# A nanobody against the helical face of ribosomal protein uL30

The surface covered by the modelled nanobody lay across two helical stretches of large ribosomal subunit protein uL30 from Actinomycetes. One stretch presented a tryptophan among charged and small polar residues. The other offered a proline, a glutamine and a glycine, followed by aliphatic side chains.

Target sequence: MSQLKITQVRSTIGARWKQRESLRTLGLRRIRHSVIREDNPQTRGLIAVVSHLVEVAPADASSAGTGGSKK

Starting nanobody (VHH) sequence: EVQLVESGGGLVQPGGSLRLSCAASGRTSSTIAMAWYRQAPGKGRELVAGIFSDGDTEYADSVKGRFTISRDNAKNTLYLQMNSLRPEDTAVYYCVAIVLEPGPSDYSPYYLNDYWGQGTLVTVSS

Nothing was tested at the bench; all structures and effects on binding were a model's predictions. Residues are numbered sequentially along each chain, not by an antibody scheme, and CDR1, CDR2 and CDR3 are the nanobody's binding loops. Each candidate was made from the best design so far, called the parent, and compared with it.

## The binder's CDR3 loop

The first candidate swapped serine 53 to aspartate in CDR2 and tyrosine 110 to leucine in CDR3, and it ranked worse than the starting design. The swaps added a negative charge and removed an aromatic ring. Neither design could be placed reliably on the target, so no contacts were available to explain the loss.

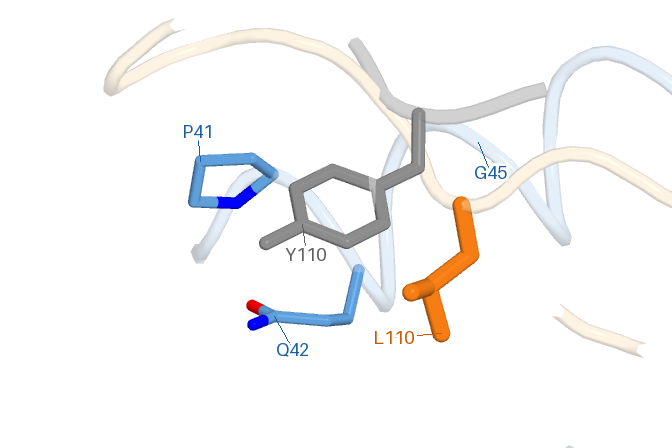
Binder tyrosine 110 to leucine is shown near target Pro41, Gln42 and Gly45, with the old side chain gray, the new one orange and target residues blue. Throughout, dashed lines are the polar contacts of just the one model drawn; some don't hold up in repeat predictions, and the text doesn't count them.

Swapping tyrosine 110 to phenylalanine together with leucine 112 to glycine, both in CDR3, was predicted to weaken binding. The binding geometry was again uncertain. The missing hydroxyl, the missing leucine side chain or glycine's extra flexibility could each have mattered, and the starting design remained the parent.

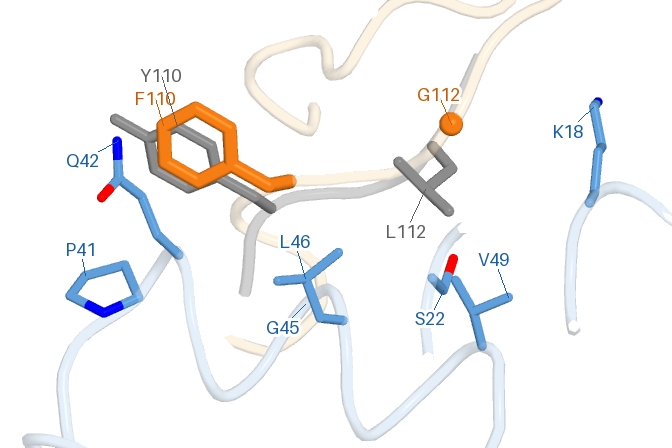
Binder tyrosine 110 to phenylalanine and leucine 112 to glycine are shown with target residues including Lys18, Pro41, Gln42 and Val49.

The next candidate changed tyrosine 107 to proline and serine 108 to aspartate, also in CDR3, and ranked better. A credible complex now emerged, although both new residues only grazed target Pro41. Proline restricts the backbone and aspartate often suits turns, so the gain may have come from loop shape. Neither swap could be credited alone, and both were carried forward.

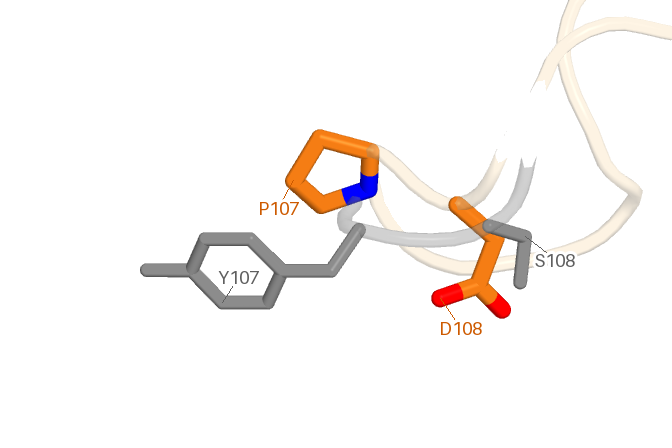
Binder tyrosine 107 to proline and serine 108 to aspartate are shown, with no target residue near enough to draw.

## Around target Trp17

On this new parent, swapping isoleucine 98 to phenylalanine in CDR3 gave a predicted loss. The isoleucine had rested against target Trp17 and Lys18, whereas the candidate had no dependable placement. An aromatic ring can pair well with tryptophan, but this one may have been too bulky or rigid for the space.

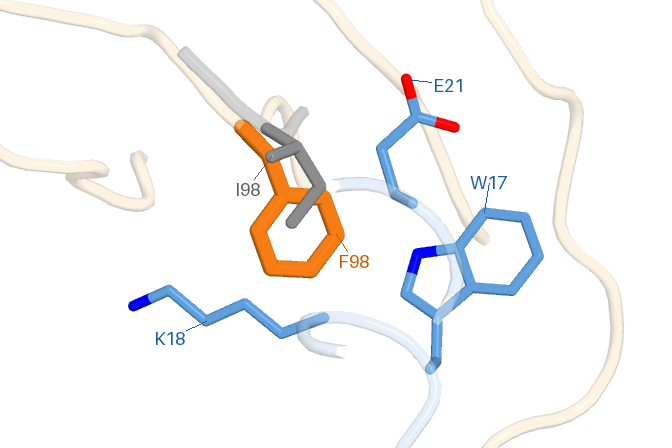
Binder isoleucine 98 to phenylalanine is shown beside target Trp17, Lys18 and Glu21.

With glutamate 58 swapped to tyrosine in CDR2, predicted binding was weaker. The glutamate had formed a hydrogen bond with target Trp17 and a salt bridge with target Arg20. A neutral tyrosine could not reproduce that charge pairing, which may be why the model no longer settled on a complex.

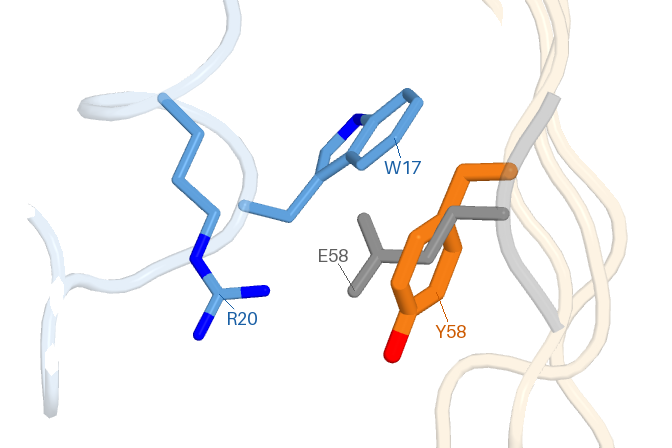
Binder glutamate 58 to tyrosine is shown with target Trp17 and Arg20.

Swapping isoleucine 98 to leucine in CDR3 was predicted to strengthen binding greatly. Leucine kept the contacts with target Trp17 and Lys18 and also reached Glu21. Elsewhere, binder Val96 came against target Trp17, and binder Phe52 shifted from target Glu21 to Thr25. Leucine is the same size as isoleucine but branches one carbon farther from the backbone, a shape that probably let this region seat more snugly. The candidate became the parent.

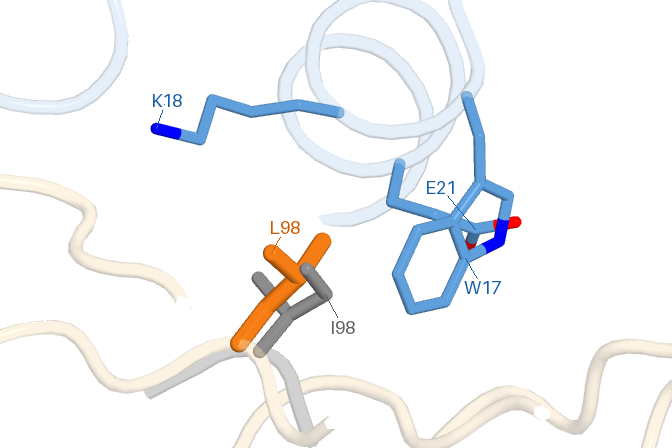
Binder isoleucine 98 to leucine is shown against target Trp17, Lys18 and Glu21.

The candidate that changed glycine 50 to methionine in CDR2 ranked far worse. The glycine had made no lasting contact with the target, yet with methionine there the nanobody could not be positioned with confidence. The position may have needed to stay small to leave room for its neighbours or for the target.

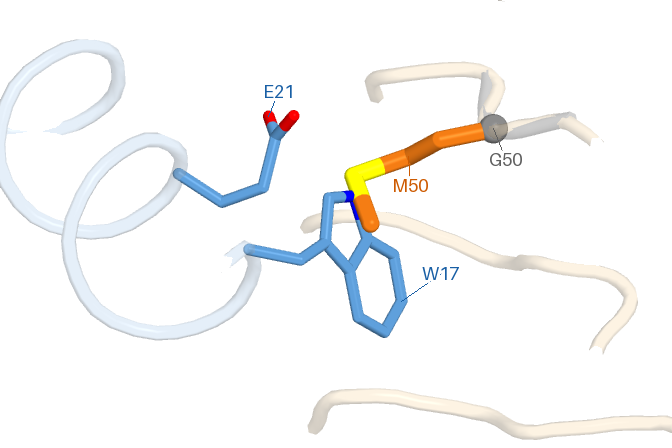
Binder glycine 50 to methionine is laid onto the parent's pose, near target Trp17 and Glu21.

## The CDR2 and CDR3 contact surfaces

Changing phenylalanine 52 to tyrosine in CDR2 brought a large predicted loss. Phenylalanine had lain against target Arg24 and Thr25. Tyrosine kept Arg24, left Thr25, and both touched and hydrogen-bonded to target Glu21, while binder Leu112 lost contact with target Ser22. The new bond perhaps failed to repay the cost of repositioning the ring and stripping water from polar groups.

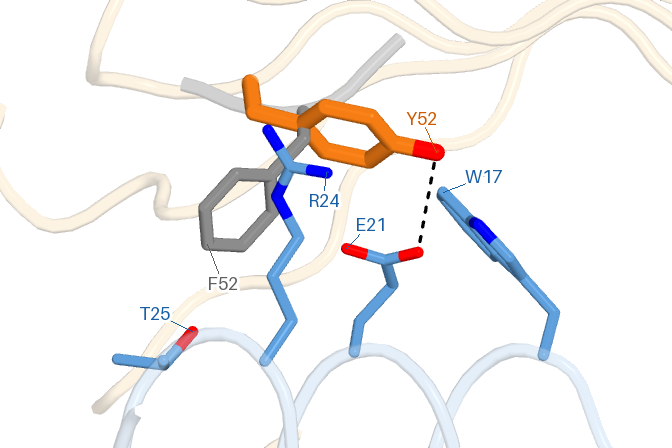
Binder phenylalanine 52 to tyrosine is shown with target Trp17, Glu21, Arg24 and Thr25.

Predicted binding was much weaker after swapping leucine 98 to arginine in CDR3. Leucine had fitted among target Trp17, Lys18 and Glu21, and no reliable complex remained with arginine. Although the target glutamate might seem an inviting partner, this site probably favored compact nonpolar packing, and a long cation would also have been close to the target lysine.

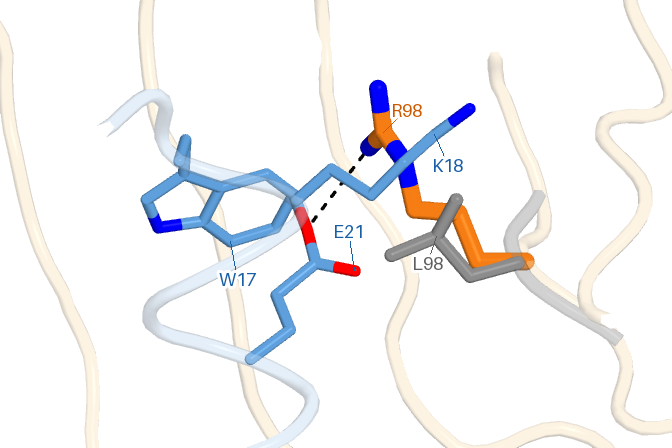
Binder leucine 98 to arginine is shown among target Trp17, Lys18 and Glu21.

Farther along CDR3, the swap of leucine 112 to proline ranked far worse. The leucine had touched target Lys18, Ser22 and Val49, bridging the helices, and its backbone had hydrogen-bonded to Lys18. The candidate's placement was too uncertain to show what survived. Proline's shorter reach or constrained backbone may have suited this bridge poorly.

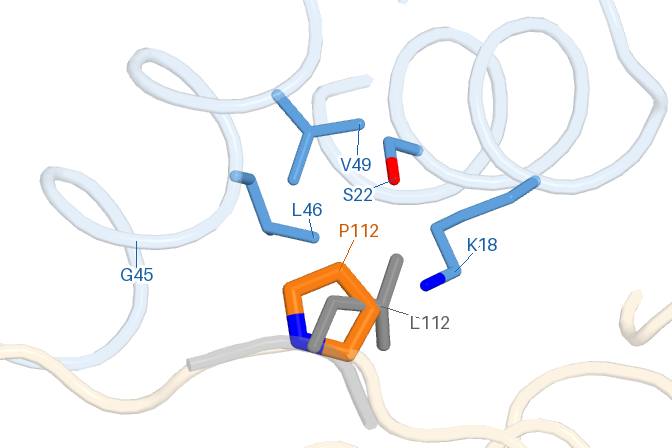
Binder leucine 112 to proline is shown near target Lys18, Ser22, Gly45, Leu46 and Val49.

Together, tyrosine 110 to threonine and leucine 112 to glutamine in CDR3 were predicted to weaken binding sharply. In the parent, Tyr110 had lain over target Pro41 and Gln42, with a backbone-to-backbone hydrogen bond to the former and a hydrogen bond to the latter. The candidate gave up both that ring and the nonpolar Leu112 side chain, and it had no well-defined binding geometry. Lost packing was a plausible cause, but the share of each swap was unknown.

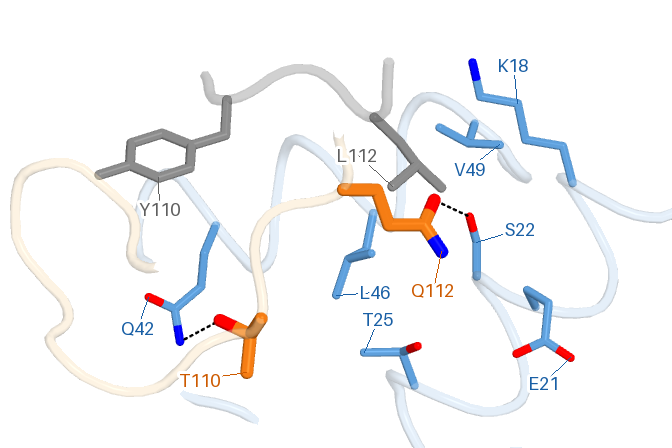
Binder tyrosine 110 to threonine and leucine 112 to glutamine are shown with target residues including Lys18, Ser22, Gln42 and Val49.

## CDR1 and CDR2 beside target Glu21

In CDR1, swapping alanine 33 to glutamate and methionine 34 to leucine produced a large predicted loss. Like the alanine, binder Glu33 touched target Trp17 and Glu21, and it added a hydrogen bond to Trp17, but it also put a negative charge close to that of Glu21. Binder position 34 lost its faint contact with the tryptophan.

Nearby, binder Phe52 moved from target Thr25 to Glu21, and binder Leu112 left target Ser22. Target Arg24 gained a salt bridge with binder Asp54 and a contact with binder Asp56. Repulsion between the glutamates may have outweighed these additions, though neither swap was tried alone.

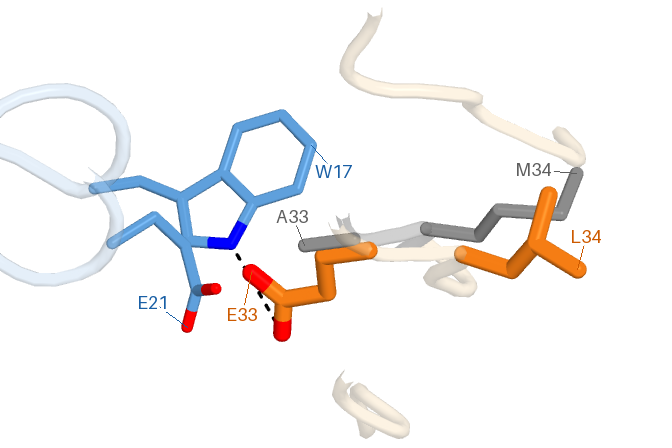
Binder alanine 33 to glutamate and methionine 34 to leucine are shown beside target Trp17 and Glu21.

Swapping phenylalanine 52 to glycine in CDR2 gave a predicted gain. The ring's contacts with target Arg24 and Thr25 disappeared, and glycine only brushed target Glu21. Binder Ile32 also lost contact with target Glu21, as did binder Leu112 with target Ser22. These losses did not explain the improvement, although relief of crowding or a freer backbone might have. This candidate became the parent.

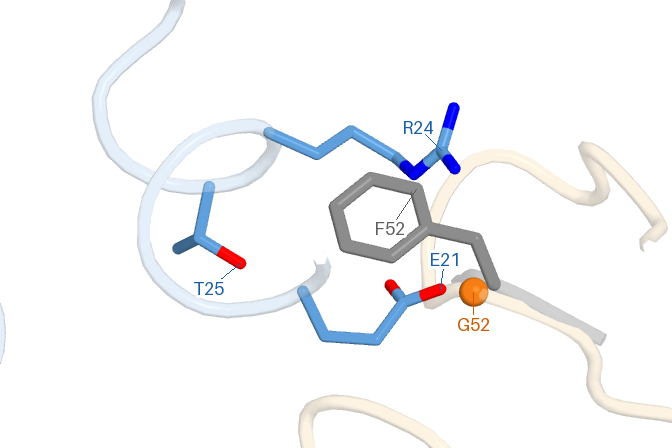
Binder phenylalanine 52 to glycine is shown with target Glu21, Arg24 and Thr25.

## Along the target helix from Pro41 to Val49

The candidate swapping aspartate 108 to tyrosine in CDR3 ranked about the same as the parent. Aspartate had only skimmed target Pro41, whereas tyrosine leaned against it. Aromatic rings often sit well on proline, but the added contact apparently brought no net benefit here, and binder Asp108 was retained.

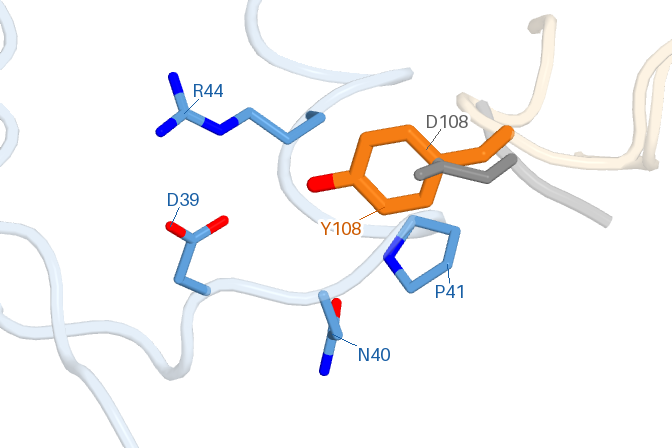
Binder aspartate 108 to tyrosine is shown near target Asp39, Asn40, Pro41 and Arg44.

Combining glycine 52 to serine in CDR2 with leucine 112 to proline in CDR3 made predicted binding weaker. Serine formed hydrogen bonds with target Glu21 and Arg24. Proline preserved the backbone hydrogen bond to target Lys18 and the contacts with Lys18 and Val49. Binder Asp108 also gained a salt bridge with target Arg44, and binder Pro109 met target Gly45. The contacts therefore did not account for the loss. The earlier result for proline alone made it a suspect, but the serine's effect was not isolated.

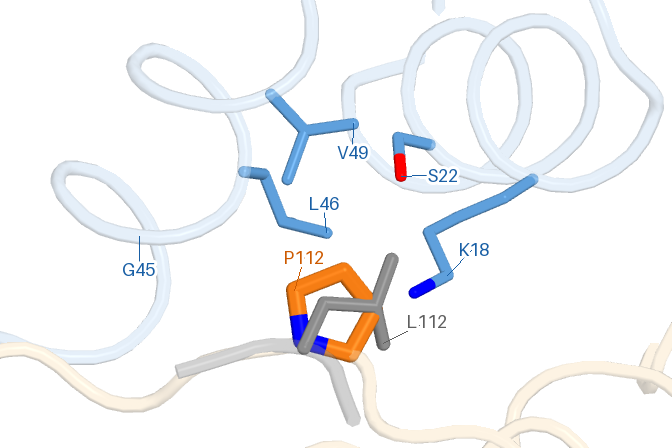
Binder leucine 112 to proline is shown with target Lys18, Ser22, Gly45, Leu46 and Val49.

Swapping leucine 100 to phenylalanine in CDR3 was predicted to weaken binding greatly. Both side chains lay against target Gln42 and Leu46, so the contact partners gave no explanation. A broad, flat ring may simply have fitted this part of the helix less well than a branched aliphatic chain.

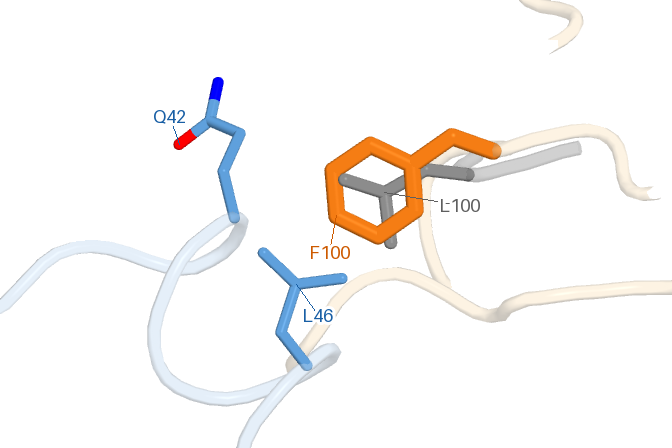
Binder leucine 100 to phenylalanine is shown against target Gln42 and Leu46.

## Target Trp17 and the surrounding surface

Predicted binding was essentially unchanged by swapping valine 96 to phenylalanine at the base of CDR3. Both residues touched target Trp17. With the larger ring, binder framework residue Tyr37 lost its own contact with that tryptophan, while binder Asp108 gained a salt bridge with target Arg44. The changes may have offset each other, and the parent kept Val96.

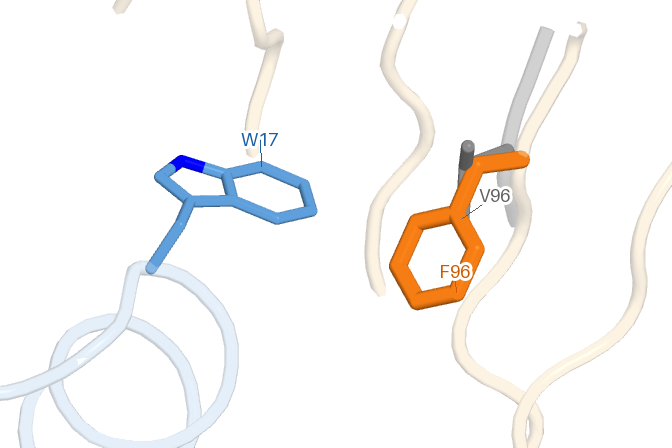
Binder valine 96 to phenylalanine is shown beside target Trp17.

A candidate pairing isoleucine 32 to leucine in CDR1 with leucine 98 to isoleucine in CDR3 ranked worse. Binder position 32 still touched target Thr25, and position 98 still touched target Trp17, Lys18 and Glu21. With the partners unchanged, any difference presumably lay in finer fit. The loss agreed with the earlier preference for leucine at 98, although the CDR1 swap could also have contributed.

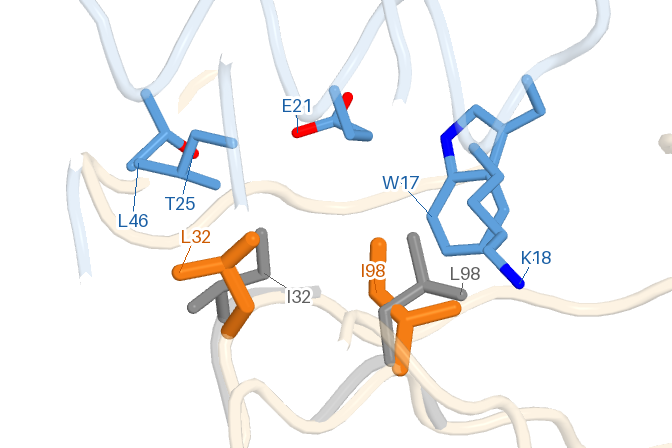
Binder isoleucine 32 to leucine and leucine 98 to isoleucine are shown with target Trp17, Lys18, Glu21, Thr25 and Leu46.

Swapping alanine 35 to aspartate in CDR1 and leucine 100 to aspartate in CDR3 led to a large predicted loss. The alanine had sat against target Trp17 and the leucine against target Gln42 and Leu46, but the candidate yielded no trustworthy complex. Burying a carboxylate without a compensating partner is costly, and that penalty could have applied at either site.

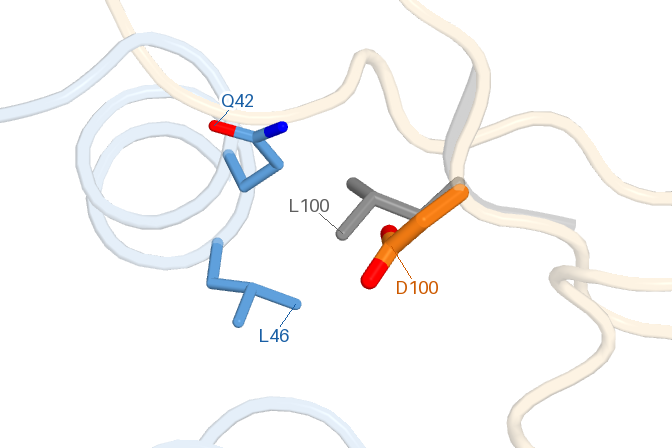
Binder leucine 100 to aspartate is laid onto the parent's pose, near target Gln42 and Leu46.

## The interface as a whole

The best design was the candidate that introduced phenylalanine 52 to glycine, having inherited isoleucine 98 to leucine, tyrosine 107 to proline and serine 108 to aspartate. It ranked far better than the starting design, and its interface was predicted with confidence.

Final nanobody sequence: EVQLVESGGGLVQPGGSLRLSCAASGRTSSTIAMAWYRQAPGKGRELVAGIGSDGDTEYADSVKGRFTISRDNAKNTLYLQMNSLRPEDTAVYYCVALVLEPGPSDPDPYYLNDYWGQGTLVTVSS

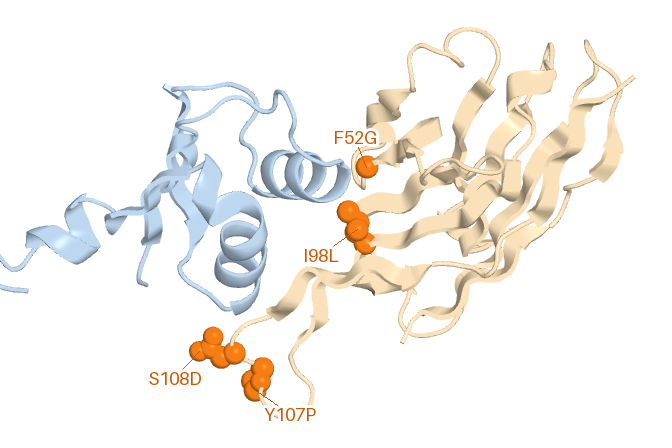
The whole final complex is shown with the target pale blue, the binder pale orange and the side chains that differ from the start as orange spheres.

The predictions favored a largely nonpolar cradle around target Trp17. The binder built it from Ala33 and Ala35 in CDR1, Tyr37 and Leu47 in the framework, and Val96 and Leu98 in CDR3. The clearest preference was at position 98, where leucine outranked isoleucine, and both phenylalanine and arginine brought predicted losses. Position 96 tolerated an aromatic ring without benefit.

Toward the other helix, the favored binder kept Leu100 against target Gln42 and Leu46, Tyr110 over target Pro41 and Gln42, and Leu112 between target Lys18 and Val49. Binder Tyr110 and Leu112 also supplied backbone hydrogen bonds. The evidence for tyrosine at 110 was less direct, since it was never swapped alone. Binder Pro107 and Asp108 were favored as a pair, although tyrosine served about equally well at 108.

Around this core, acidic binder residues met basic target residues: Asp56 paired with Arg24, Glu58 with Arg20, and Asp114 with Lys18. Of these, only Glu58 was varied, and it was preferred to tyrosine despite lying near target Glu21 in the final model. Binder Ile32 covered target Thr25, and glycine was the best residue tried at binder positions 50 and 52.

The predictions argued against bulk at binder positions 50 and 52, phenylalanine at 98 or 100, arginine at 98 and proline at 112. Paired swaps also cast doubt on acidic residues at 33, 35 and 100. New hydrogen bonds and salt bridges repeatedly appeared in candidates that ranked no better, so the predictions overall favored well-fitting side chains of modest size over extra contacts.